The starting design is an antibody Fv that sits across a set of strands and the adjoining loops of its target, a DUF2158 domain-containing protein from Dyadobacter sp. CECT 9275.

Target sequence: MKVPNTFPRNYSNPEWCPIQIYRKGDTIVLKLNKYHVPLSPGAGNAMESEDHPILGKVILHFHPIANVVFVSLFGEVIRFNEDTCLN

Starting design: VH: QVQLQQSGAELAKPGASVNLSCKASGYTFTNYDIHWVKQRPGQGLEWIGYIWPLFDYTSYNQQFKDKATLTADKSSSTAYMQLSRLTYEDSSVYYCARSDIESDEYDGAMDVWGTGTTVTVSS VL: DVLMTQIPLSLPVSLGDQASISCRSSQNLLDDDGYSYLEWYLQKPGQSPKLLIYKVSNRFSGVPDRFSGSGSGTDFTLKISRVEAEDLGVYYCFQTLRDKLTFGSGTKLEIK

The two are predicted to dock like this:
Amino acid sequence: MKVPNTFPRNYSNPEWCPIQIYRKGDTIVLKLNKYHVPLSPGAGNAMESEDHPILGKVILHFHPIANVVFVSLFGEVIRFNEDTCLN
Amino acid sequence: QVQLQQSGAELAKPGASVNLSCKASGYTFTNYDIHWVKQRPGQGLEWIGYIWPLFDYTSYNQQFKDKATLTADKSSSTAYMQLSRLTYEDSSVYYCARSDIESDEYDGAMDVWGTGTTVTVSS
Amino acid sequence: DVLMTQIPLSLPVSLGDQASISCRSSQNLLDDDGYSYLEWYLQKPGQSPKLLIYKVSNRFSGVPDRFSGSGSGTDFTLKISRVEAEDLGVYYCFQTLRDKLTFGSGTKLEIK
């Protein structure tokens, strides 16, 4: 799994709110809109949440080479591209 | 045993298209990328692109983006490369190779290679 | 785009010699995670390429310890402490920084 080790990291998709991945203590947290969702290691090379009351279970799939993350949310898989510029 | 079995030699005319296959066995197909690499006779290796079969994500060398199309069939554990509008310069051996995207150990290194498919473009 | 330059293009040796092959990139290969994803491959005559070294200095499974990799930033080296006949072929460096994947031009290791 290629979870980033420098934070925060920002990702965008034209049809979705942007996401941010940041560190809070020893925990990796997904920020999606106003929601802040703790992540833990999942199956294979993924990070996943517990069931969130609004978002459900969220799964992030990182790639070791590509500047993308695939997010499983609301029964869909959404590609987010890493933003390489600050803001 | 981990194995990438590539399709047999292709003979094609200029302007045609060919489809090359790379069938994976002995491992979980969606845990690895499949890369494609070109080698002209007596020449070095050129990276063409890769596909991440789990999400059908492709990345291409810009020189090949209008030449090669990468697809994968998860149900048959097979990766495909279509080469279009063939020219004599497309005559080469084409390799497929996998790279691990699920562990931190090899981090995208191409650890298993197919034996190559020779494409000959001739009138 | 990242250019990978290998020196020398041809390296004639006697068996038992030490060999040293250089690979230079046009950009710093250090990724955000503190690693450089620089690899070495060997293609023996009539065979597919095989992975030798990943992340600059780590030997792939089954690779003899006479192979060692080193370097940082833009300059990388593959050394073979004592060349054996099975080591002959063409060596390629390869990098994967930020979805821009590039082979070096190759270095042919051959008997003089």
């Amino acid at each position: 799994m290629k979870v980033p080790n420098t934070f925060p990291r920002n990702y965008s998709n034209p049809e979705w709110c942007p996401i941010q991945i940041y560190r809070k203590g020893d925990t990796i947290v997904l920020k999606l809109n106003k929601y802040h969702v703790p992540l833990s290691p999942g199956a294979g090379n993924a990070m996943e949440s517990e069931d969130h009351p609004i978002l459900g279970k969220v799964i992030l799939h990182f790639h070791p080479i590509a500047n993308v993350v695939f997010v499983s949310l609301f029964g869909e898989v959404i590609r987010f591209n890493e933003d390489t510029c600050l803001n | 045993q981990v194995q990438l079995q590539q399709s047999g030699a292709e003979l094609a005319k200029p302007g045609a298209s060919v489809n090359l296959s790379c069938k994976a066995s002995g491992y979980t197909f969606t845990n690895y990328d499949i890369h494609w690499v070109k080698q002209r006779p007596g020449q070095g290796l050129e990276w063409i692109g890769y596909i991440w079969p789990l999400f059908d994500y492709t990345s291409y060398n810009q020189q090949f983006k209008d030449k090669a199309t990468l697809t994968a069939d998860k149900s048959s554990s097979t990766a495909y490369m279509q080469l279009s509008r063939l020219t004599y310069e497309d005559s080469s051996v084409y390799y497929c190779a996998r790279s691990d995207i699920e562990s931190d150990e090899y981090d995208g290194a191409m650890d298993v290679w197919g034996t190559g498919t020779t494409v000959t473009v001739s009138s | 785009d990242v250019l990978m330059t290998q020196i020398p293009l041809s390296l004639p040796v006697s068996l038992g010699d030490q060999a040293s092959i250089s690979c230079r990139s046009s950009q710093n290969l250090l990724d955000d995670d503190g690693y450089s994803y620089l690899e070495w491959y060997l293609q023996k005559p009539g065979q597919s390429p095989k992975l030798l070294i990943y992340k600059v200095s780590n030997r792939f499974s089954g690779v003899p310890d006479r192979f060692s990799g080193s370097g940082s930033g833009t300059d990388f080296t593959l050394k073979i402490s004592r060349v054996e006949a099975e080591d002959l072929g063409v060596y390629y460096c390869f990098q994967t920084l930020r979805d821009k994947l590039t082979f070096g031009s190759g270095t042919k290791l051959e008997i003089k």

The prefixes H: and L: mark the antibody's heavy and light chains, each numbered sequentially, and unprefixed residues belong to the target. Every structure and binding effect described here is predicted by computation, not measured.

In CDR-H2, H:Y50, H:W52, H:F55 and H:Y57 cover the strand surface around H61, H63 and F70, while H:D33 of CDR-H1 hydrogen-bonds to H63. CDR-H3 reaches K2, G44, N45 and P64, CDR-L3 lies against I65, and CDR-L1 meets N5 and R9. Each trial modifies the reference, the best design so far, and is compared with it.

## Trial 1: L:D32Y

Tyrosine replaces L:D32, which forms a salt bridge with R9. Predicted binding is about the same, and the reference stays. The new residue rests against R9 and hydrogen-bonds to T6 through its backbone, while CDR-L3 loses some contact with I65 and N67. Gains and losses appear to cancel.

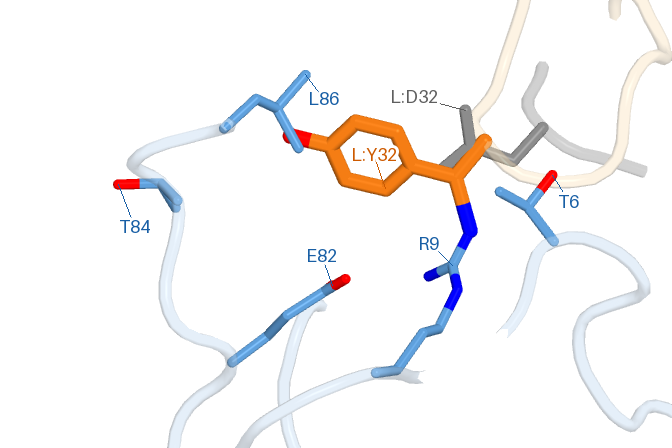
L:D32Y near T6 and R9, with the old side chain gray, the new one orange and target residues blue. Each close-up shows one of several predicted models, with close polar atoms joined by dashes; only those that persist from model to model count as bonds in the text.

## Trial 2: H:I101V

H:I101 in CDR-H3 touches H63 and P64, and its backbone hydrogen-bonds to N45. Shortening it to valine is expected to enhance affinity, and this variant becomes the reference. Valine keeps those contacts, and H:E102 gains a backbone hydrogen bond with N45, although L:T96 and L:D99 lose contact with I65. The smaller side chain may let CDR-H3 settle closer to the target.

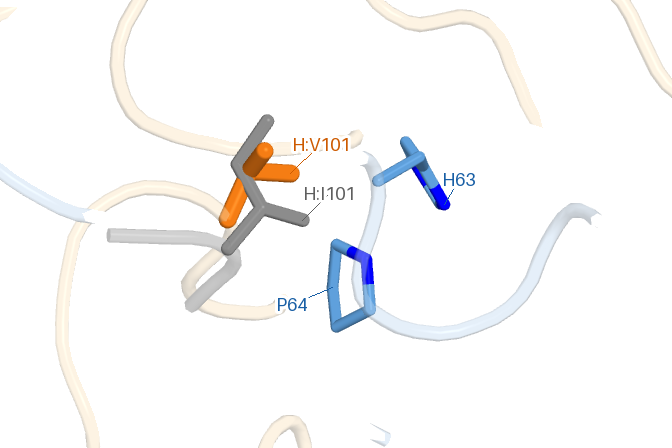
H:I101V beside H63 and P64.

## Trial 3: L:L101Y

L:L101 in CDR-L3, which lies against I65, becomes tyrosine. By the model, the variant is far less likely to bind, and leucine stays. No reliable bound arrangement emerges, so new contacts cannot be read. A long ring with a polar tip may not fit where two aliphatic side chains meet.

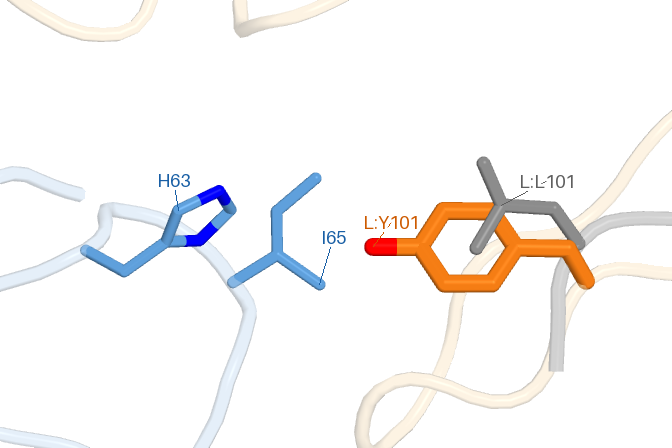
L:L101Y with H63 and I65.

## Trial 4: H:F55W

Tryptophan replaces H:F55, whose ring lies over H61, F70 and V77. Predicted binding is much weaker, and the change is dropped. The model cannot place this variant with confidence. Tryptophan is still aromatic, so the likely difficulty is fitting its larger ring system onto this patch.

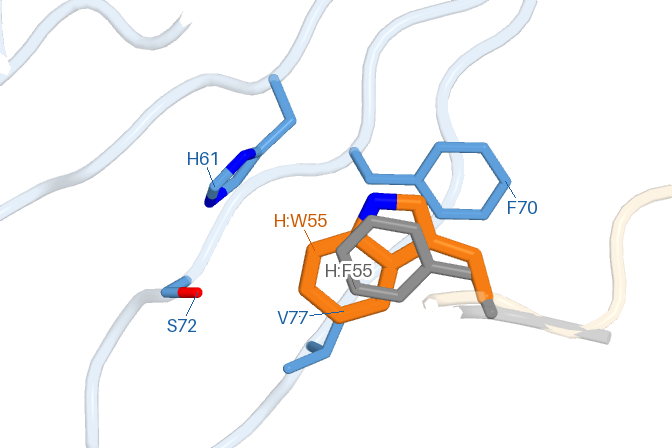
H:F55W among H61, F70, S72 and V77.

## Trial 5: H:Y50G

H:Y50 leans on H63, and the change to glycine removes its whole side chain. This is expected to reduce affinity sharply, so tyrosine remains. The complex is no longer well defined. Losing the ring probably leaves a gap beside H63, and glycine may also loosen the base of CDR-H2.

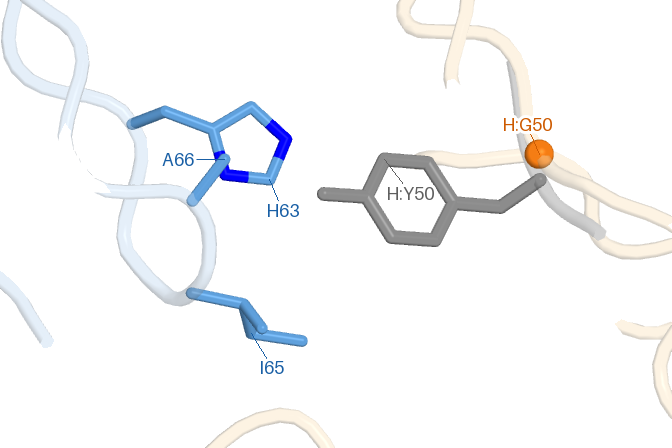
H:Y50G near H63, I65 and A66.

## Trial 6: H:F55V

Valine takes the place of H:F55 against H61, F70 and V77. The model makes this variant far less likely to bind, and the reference is unchanged. There is no dependable structure to inspect. Valine is hydrophobic, but probably too short to span the surface that phenylalanine covers.

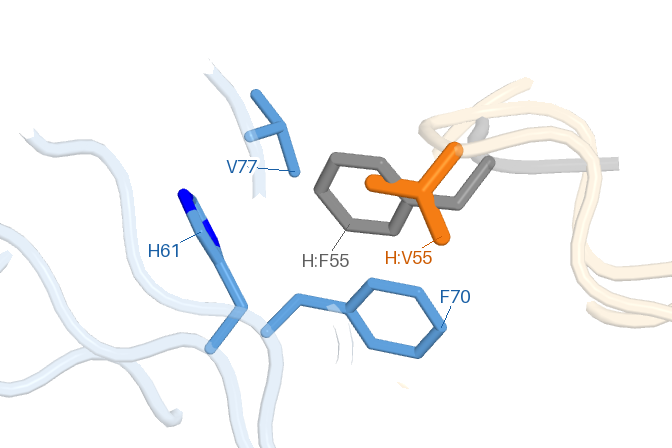
H:F55V with H61, F70 and V77.

## Trial 7: H:F55M

The same phenylalanine, touching H61, F70 and V77, becomes methionine. Predicted binding is weaker, and the change is not kept. Methionine reaches H61 and F70 but misses V77, while elsewhere H:D107 gains a salt bridge with K2. Its flexible chain seems to imitate part of the ring without supplying the whole flat face.

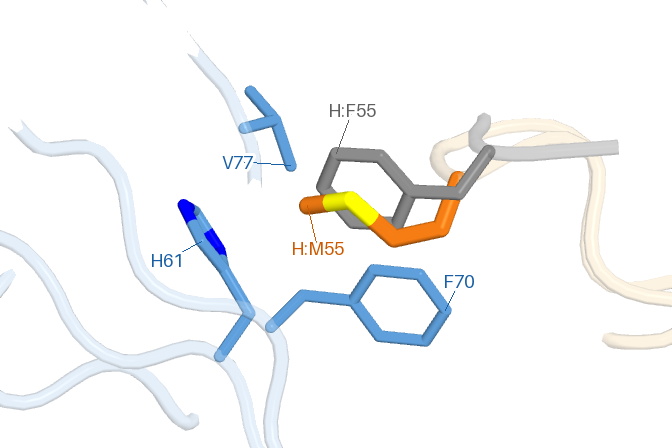
H:F55M beside H61, F70 and V77.

## Trial 8: H:D33H and L:D33L

Histidine replaces H:D33, which hydrogen-bonds to H63, and leucine replaces L:D33, which in this reference hydrogen-bonds to the backbone of M1. Together they are expected to reduce affinity greatly, and neither is kept. The variant has no trustworthy placement. Both changes remove a hydrogen-bonding carboxylate, so either or both could be responsible.

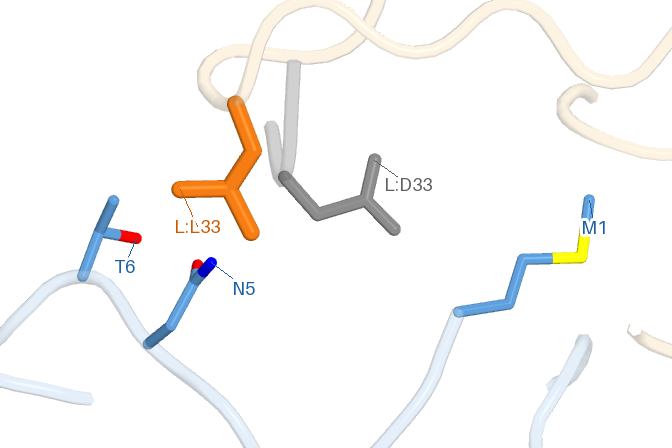
L:D33L near M1, N5 and T6, with the variant laid onto the reference pose.

## Trial 9: H:G108Y

Tyrosine replaces H:G108, a CDR-H3 residue with no consistent target contact. Predicted binding is much stronger, and the variant becomes the reference. The ring lies against H63, P64 and I65. L:D32 gains contact with T6 and L:T96 with I65, while H:V101 leaves H63 and H:E102 loses its backbone-to-backbone bond with N45. The tyrosine probably fills unused space, burying more of the target's nonpolar loop.

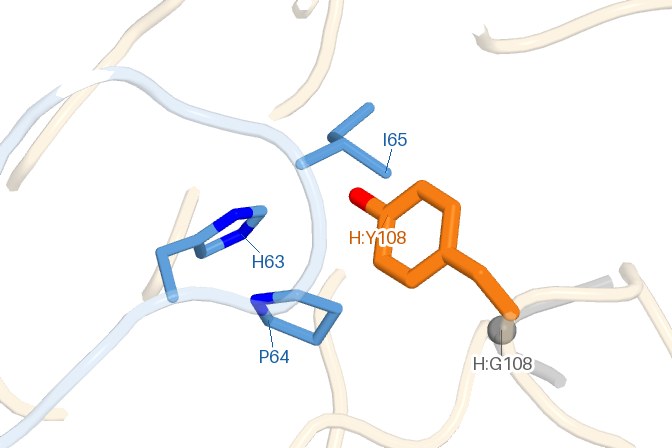
H:G108Y with H63, P64 and I65.

## Trial 10: H:Y50N and H:D100W

H:Y50, against H63, becomes asparagine, and H:D100, whose backbone hydrogen-bonds to K2, becomes tryptophan. By the model, binding is far less likely, and both changes are discarded. The asparagine only grazes I65 and the tryptophan P64, while L:D99 loses its hold on I65 and A66. Removing the ring beside H63 may be costly, as in trial 5, but the bulky tryptophan could also contribute.

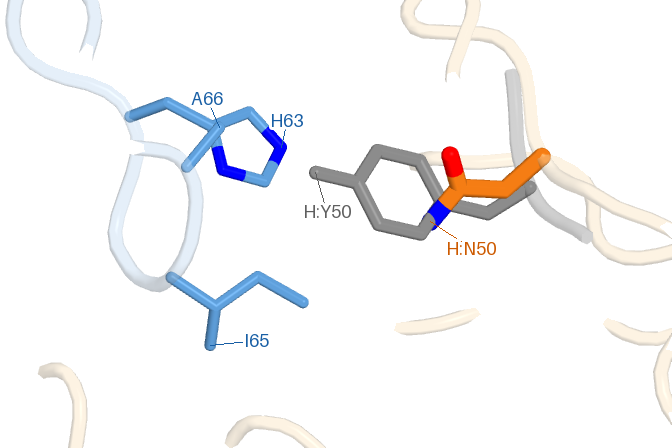
H:Y50N near H63, I65 and A66.

## Trial 11: H:D33N

H:D33, which touches and hydrogen-bonds to H63, becomes asparagine. The change is expected to reduce affinity severely, so aspartate stays. No clear binding mode is found. Because the two side chains are nearly the same size, the result suggests that H63 favors the carboxylate itself, for its charge or its strength as a hydrogen-bond acceptor.

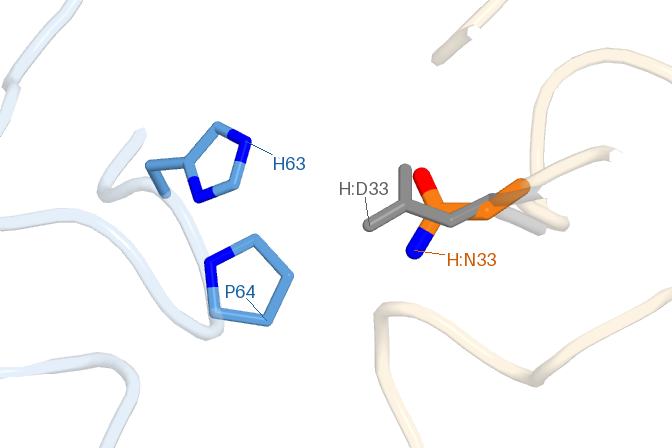
H:D33N beside H63 and P64.

## Trial 12: H:F55L

Leucine replaces H:F55 on the patch formed by H61, F70 and V77. Predicted binding is much weaker, and phenylalanine is retained. The variant's position on the target is uncertain. Taken with tryptophan, valine and methionine, this suggests that hydrophobicity is not enough and that the patch prefers a flat ring of phenylalanine's size.

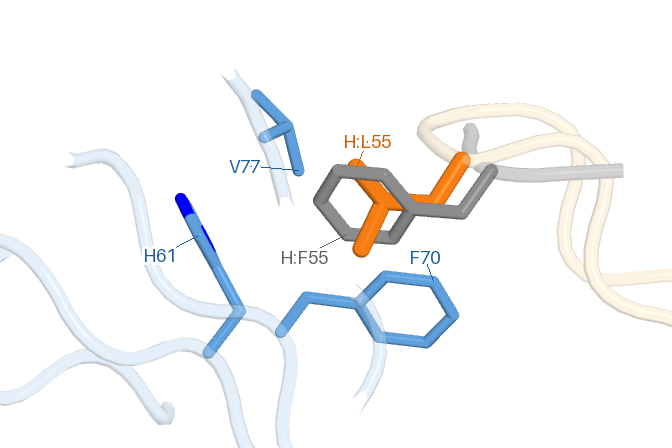
H:F55L among H61, F70 and V77.

## Trial 13: L:R98K

L:R98 in CDR-L3, which sits near the like charge of R9, becomes lysine. Expected affinity is essentially unchanged, and the reference keeps arginine. Lysine makes no lasting contact with the target, which suggests that arginine's guanidinium group adds little here on balance.

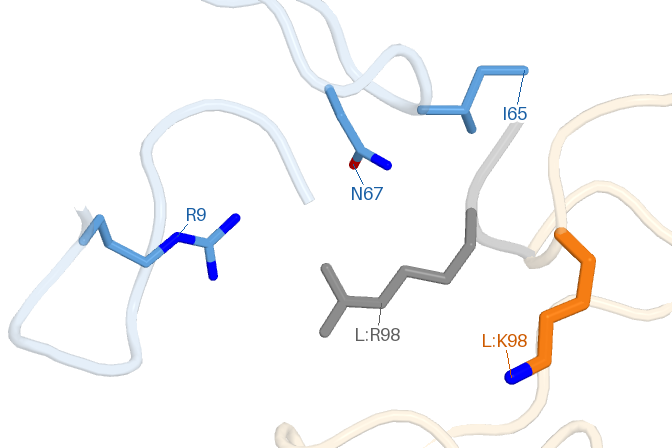
L:R98K with R9, I65 and N67.

## Trial 14: H:E102G and H:Y106G

Glycine replaces both H:E102, which hydrogen-bonds to the backbone of N45, and H:Y106, which has no persistent target contact. The pair is expected to enhance affinity, and both changes enter the reference. H:G102 brushes K2, G44 and N45, and the backbone of H:G106 hydrogen-bonds to K2. H:D100 gains a salt bridge with K2, H:V101 returns to H63 and H:W52 reaches F62, while L:D32 lets go of T6 and R9. A more pliable CDR-H3 may fit better around K2, though neither change can be credited alone.

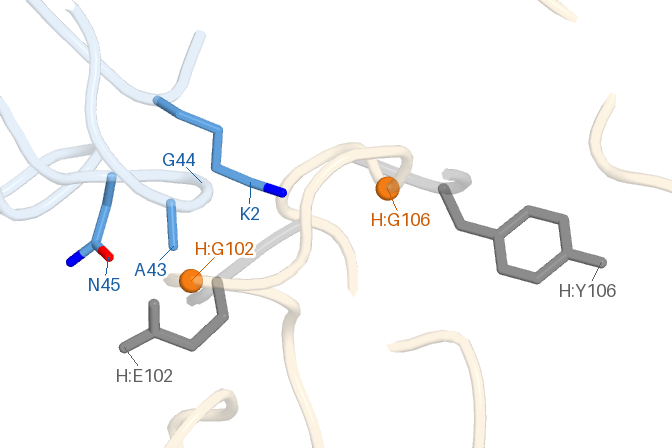
H:E102G and H:Y106G near K2, G44 and N45.

## Trial 15: H:E105D and L:R98K

H:E105, in faint contact with K2, becomes aspartate, and L:R98, now skimming I65, N67 and T84, becomes lysine. The variant is about as likely to bind, by the model, and the reference stands. Aspartate still only brushes K2, lysine has no stable partner, and L:Y37 gains a hydrogen bond to the backbone of M1. Both changes preserve charge at the rim, which may explain the tolerance.

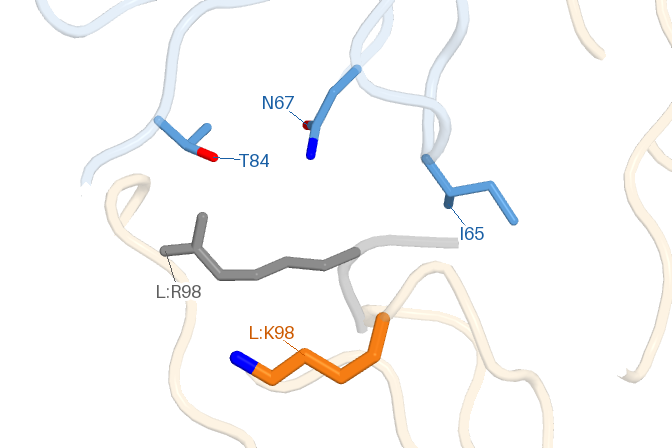
L:R98K near I65, N67 and T84.

## Trial 16: L:R98Y

Tyrosine replaces L:R98, which lightly touches I65, N67 and T84. Predicted binding is far weaker, and the change is set aside. The model finds no convincing complex, and arginine's slight contacts do not explain so large an effect. The rigid ring or the lost charge might disturb CDR-L3.

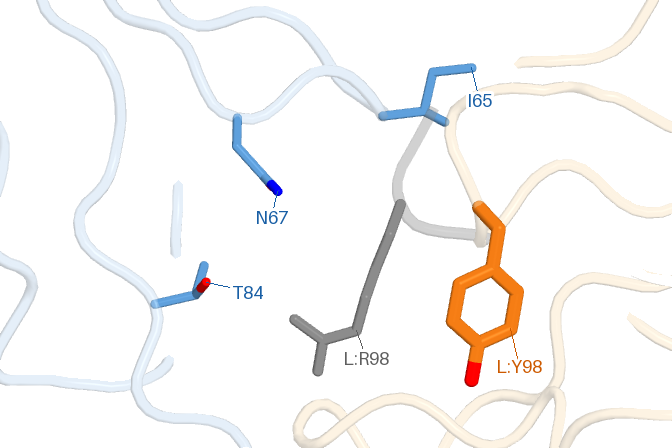
L:R98Y near I65, N67 and T84, with the variant laid onto the reference pose.

## Trial 17: L:R98K

Lysine again replaces L:R98 at its glancing contact with I65, N67 and T84, now as the only change to this reference. Predicted binding holds about level, and arginine remains. Lysine just reaches I65. As in trials 13 and 15, either flexible, positively charged side chain seems to serve.

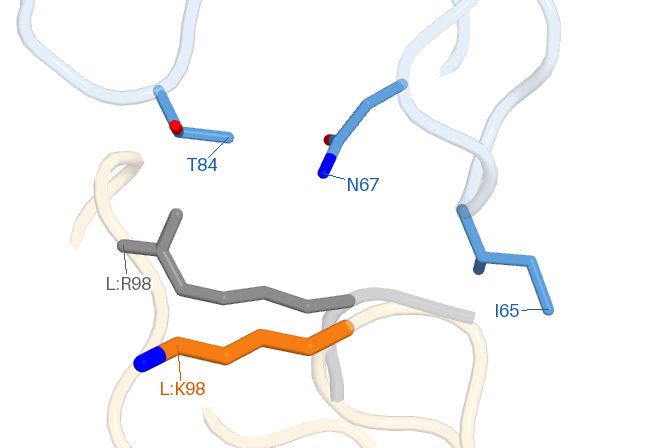
L:R98K beside I65, N67 and T84.

## Trial 18: H:Y57L and H:V101Q

H:Y57, spread over A66, V68, F70 and R79, becomes leucine, and H:V101, against H63 and P64, becomes glutamine. The combination is expected to reduce affinity greatly and is not adopted. Leucine touches H63 and F70 but gives up A66, V68 and R79. Glutamine meets K2 and P64, while H:D100 and H:S103 lose their bonds to K2 and H:D104 its bond to G44. Reduced aromatic cover and a disturbed CDR-H3 are both plausible causes, and new contacts from H:L54 to H61 and L:D32 to R9 evidently do not compensate.

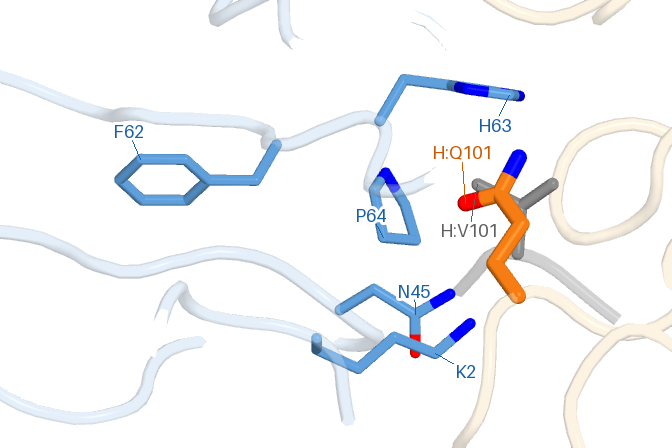
H:V101Q with K2, N45, H63 and P64.

## The resulting design

The best design is the reference from trial 14, which carries H:I101V, H:E102G, H:Y106G and H:G108Y, all in CDR-H3. Its predicted binding is much stronger than that of the starting design, and its interface is modelled with confidence.

Final design: VH: QVQLQQSGAELAKPGASVNLSCKASGYTFTNYDIHWVKQRPGQGLEWIGYIWPLFDYTSYNQQFKDKATLTADKSSSTAYMQLSRLTYEDSSVYYCARSDVGSDEGDYAMDVWGTGTTVTVSS VL: DVLMTQIPLSLPVSLGDQASISCRSSQNLLDDDGYSYLEWYLQKPGQSPKLLIYKVSNRFSGVPDRFSGSGSGTDFTLKISRVEAEDLGVYYCFQTLRDKLTFGSGTKLEIK

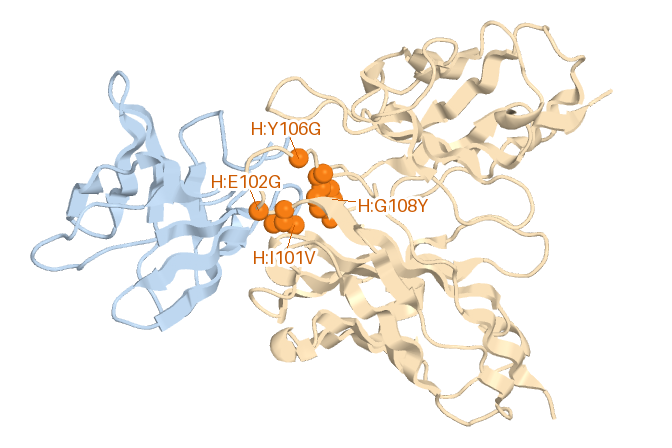
The whole final complex, with the target pale blue, the binder pale orange and side chains that differ from the start as orange spheres.

## What the target asks of a binder

The predictions favor an aromatic cover over the target's H61 to I65 segment and the neighboring F70. H:Y50, H:W52 and H:Y108 surround H63, with the carboxylate of H:D33 as its hydrogen-bond partner. H:F55 suits the H61, F70 and V77 patch better than any replacement tried, and the aliphatic L:L101 suits I65 better than tyrosine. H:W52 and H:Y57 make broad contacts, although neither is changed on its own.

In CDR-H3, the predictions favor the compact H:V101, the ring of H:Y108, and H:G102 with H:G106, in a loop that meets K2 through the acidic H:D100 and backbone hydrogen bonds. At the rim, L:D32 tolerates tyrosine and L:R98 tolerates lysine.

The model argues against neutralizing H:D33, stripping the ring from H:Y50, making H:F55 larger or aliphatic, and putting tyrosine in place of L:L101 or L:R98. An added ring improves predicted binding where it appears to fill open space beside H63, P64 and I65, while the rings already seated on the strands are best kept.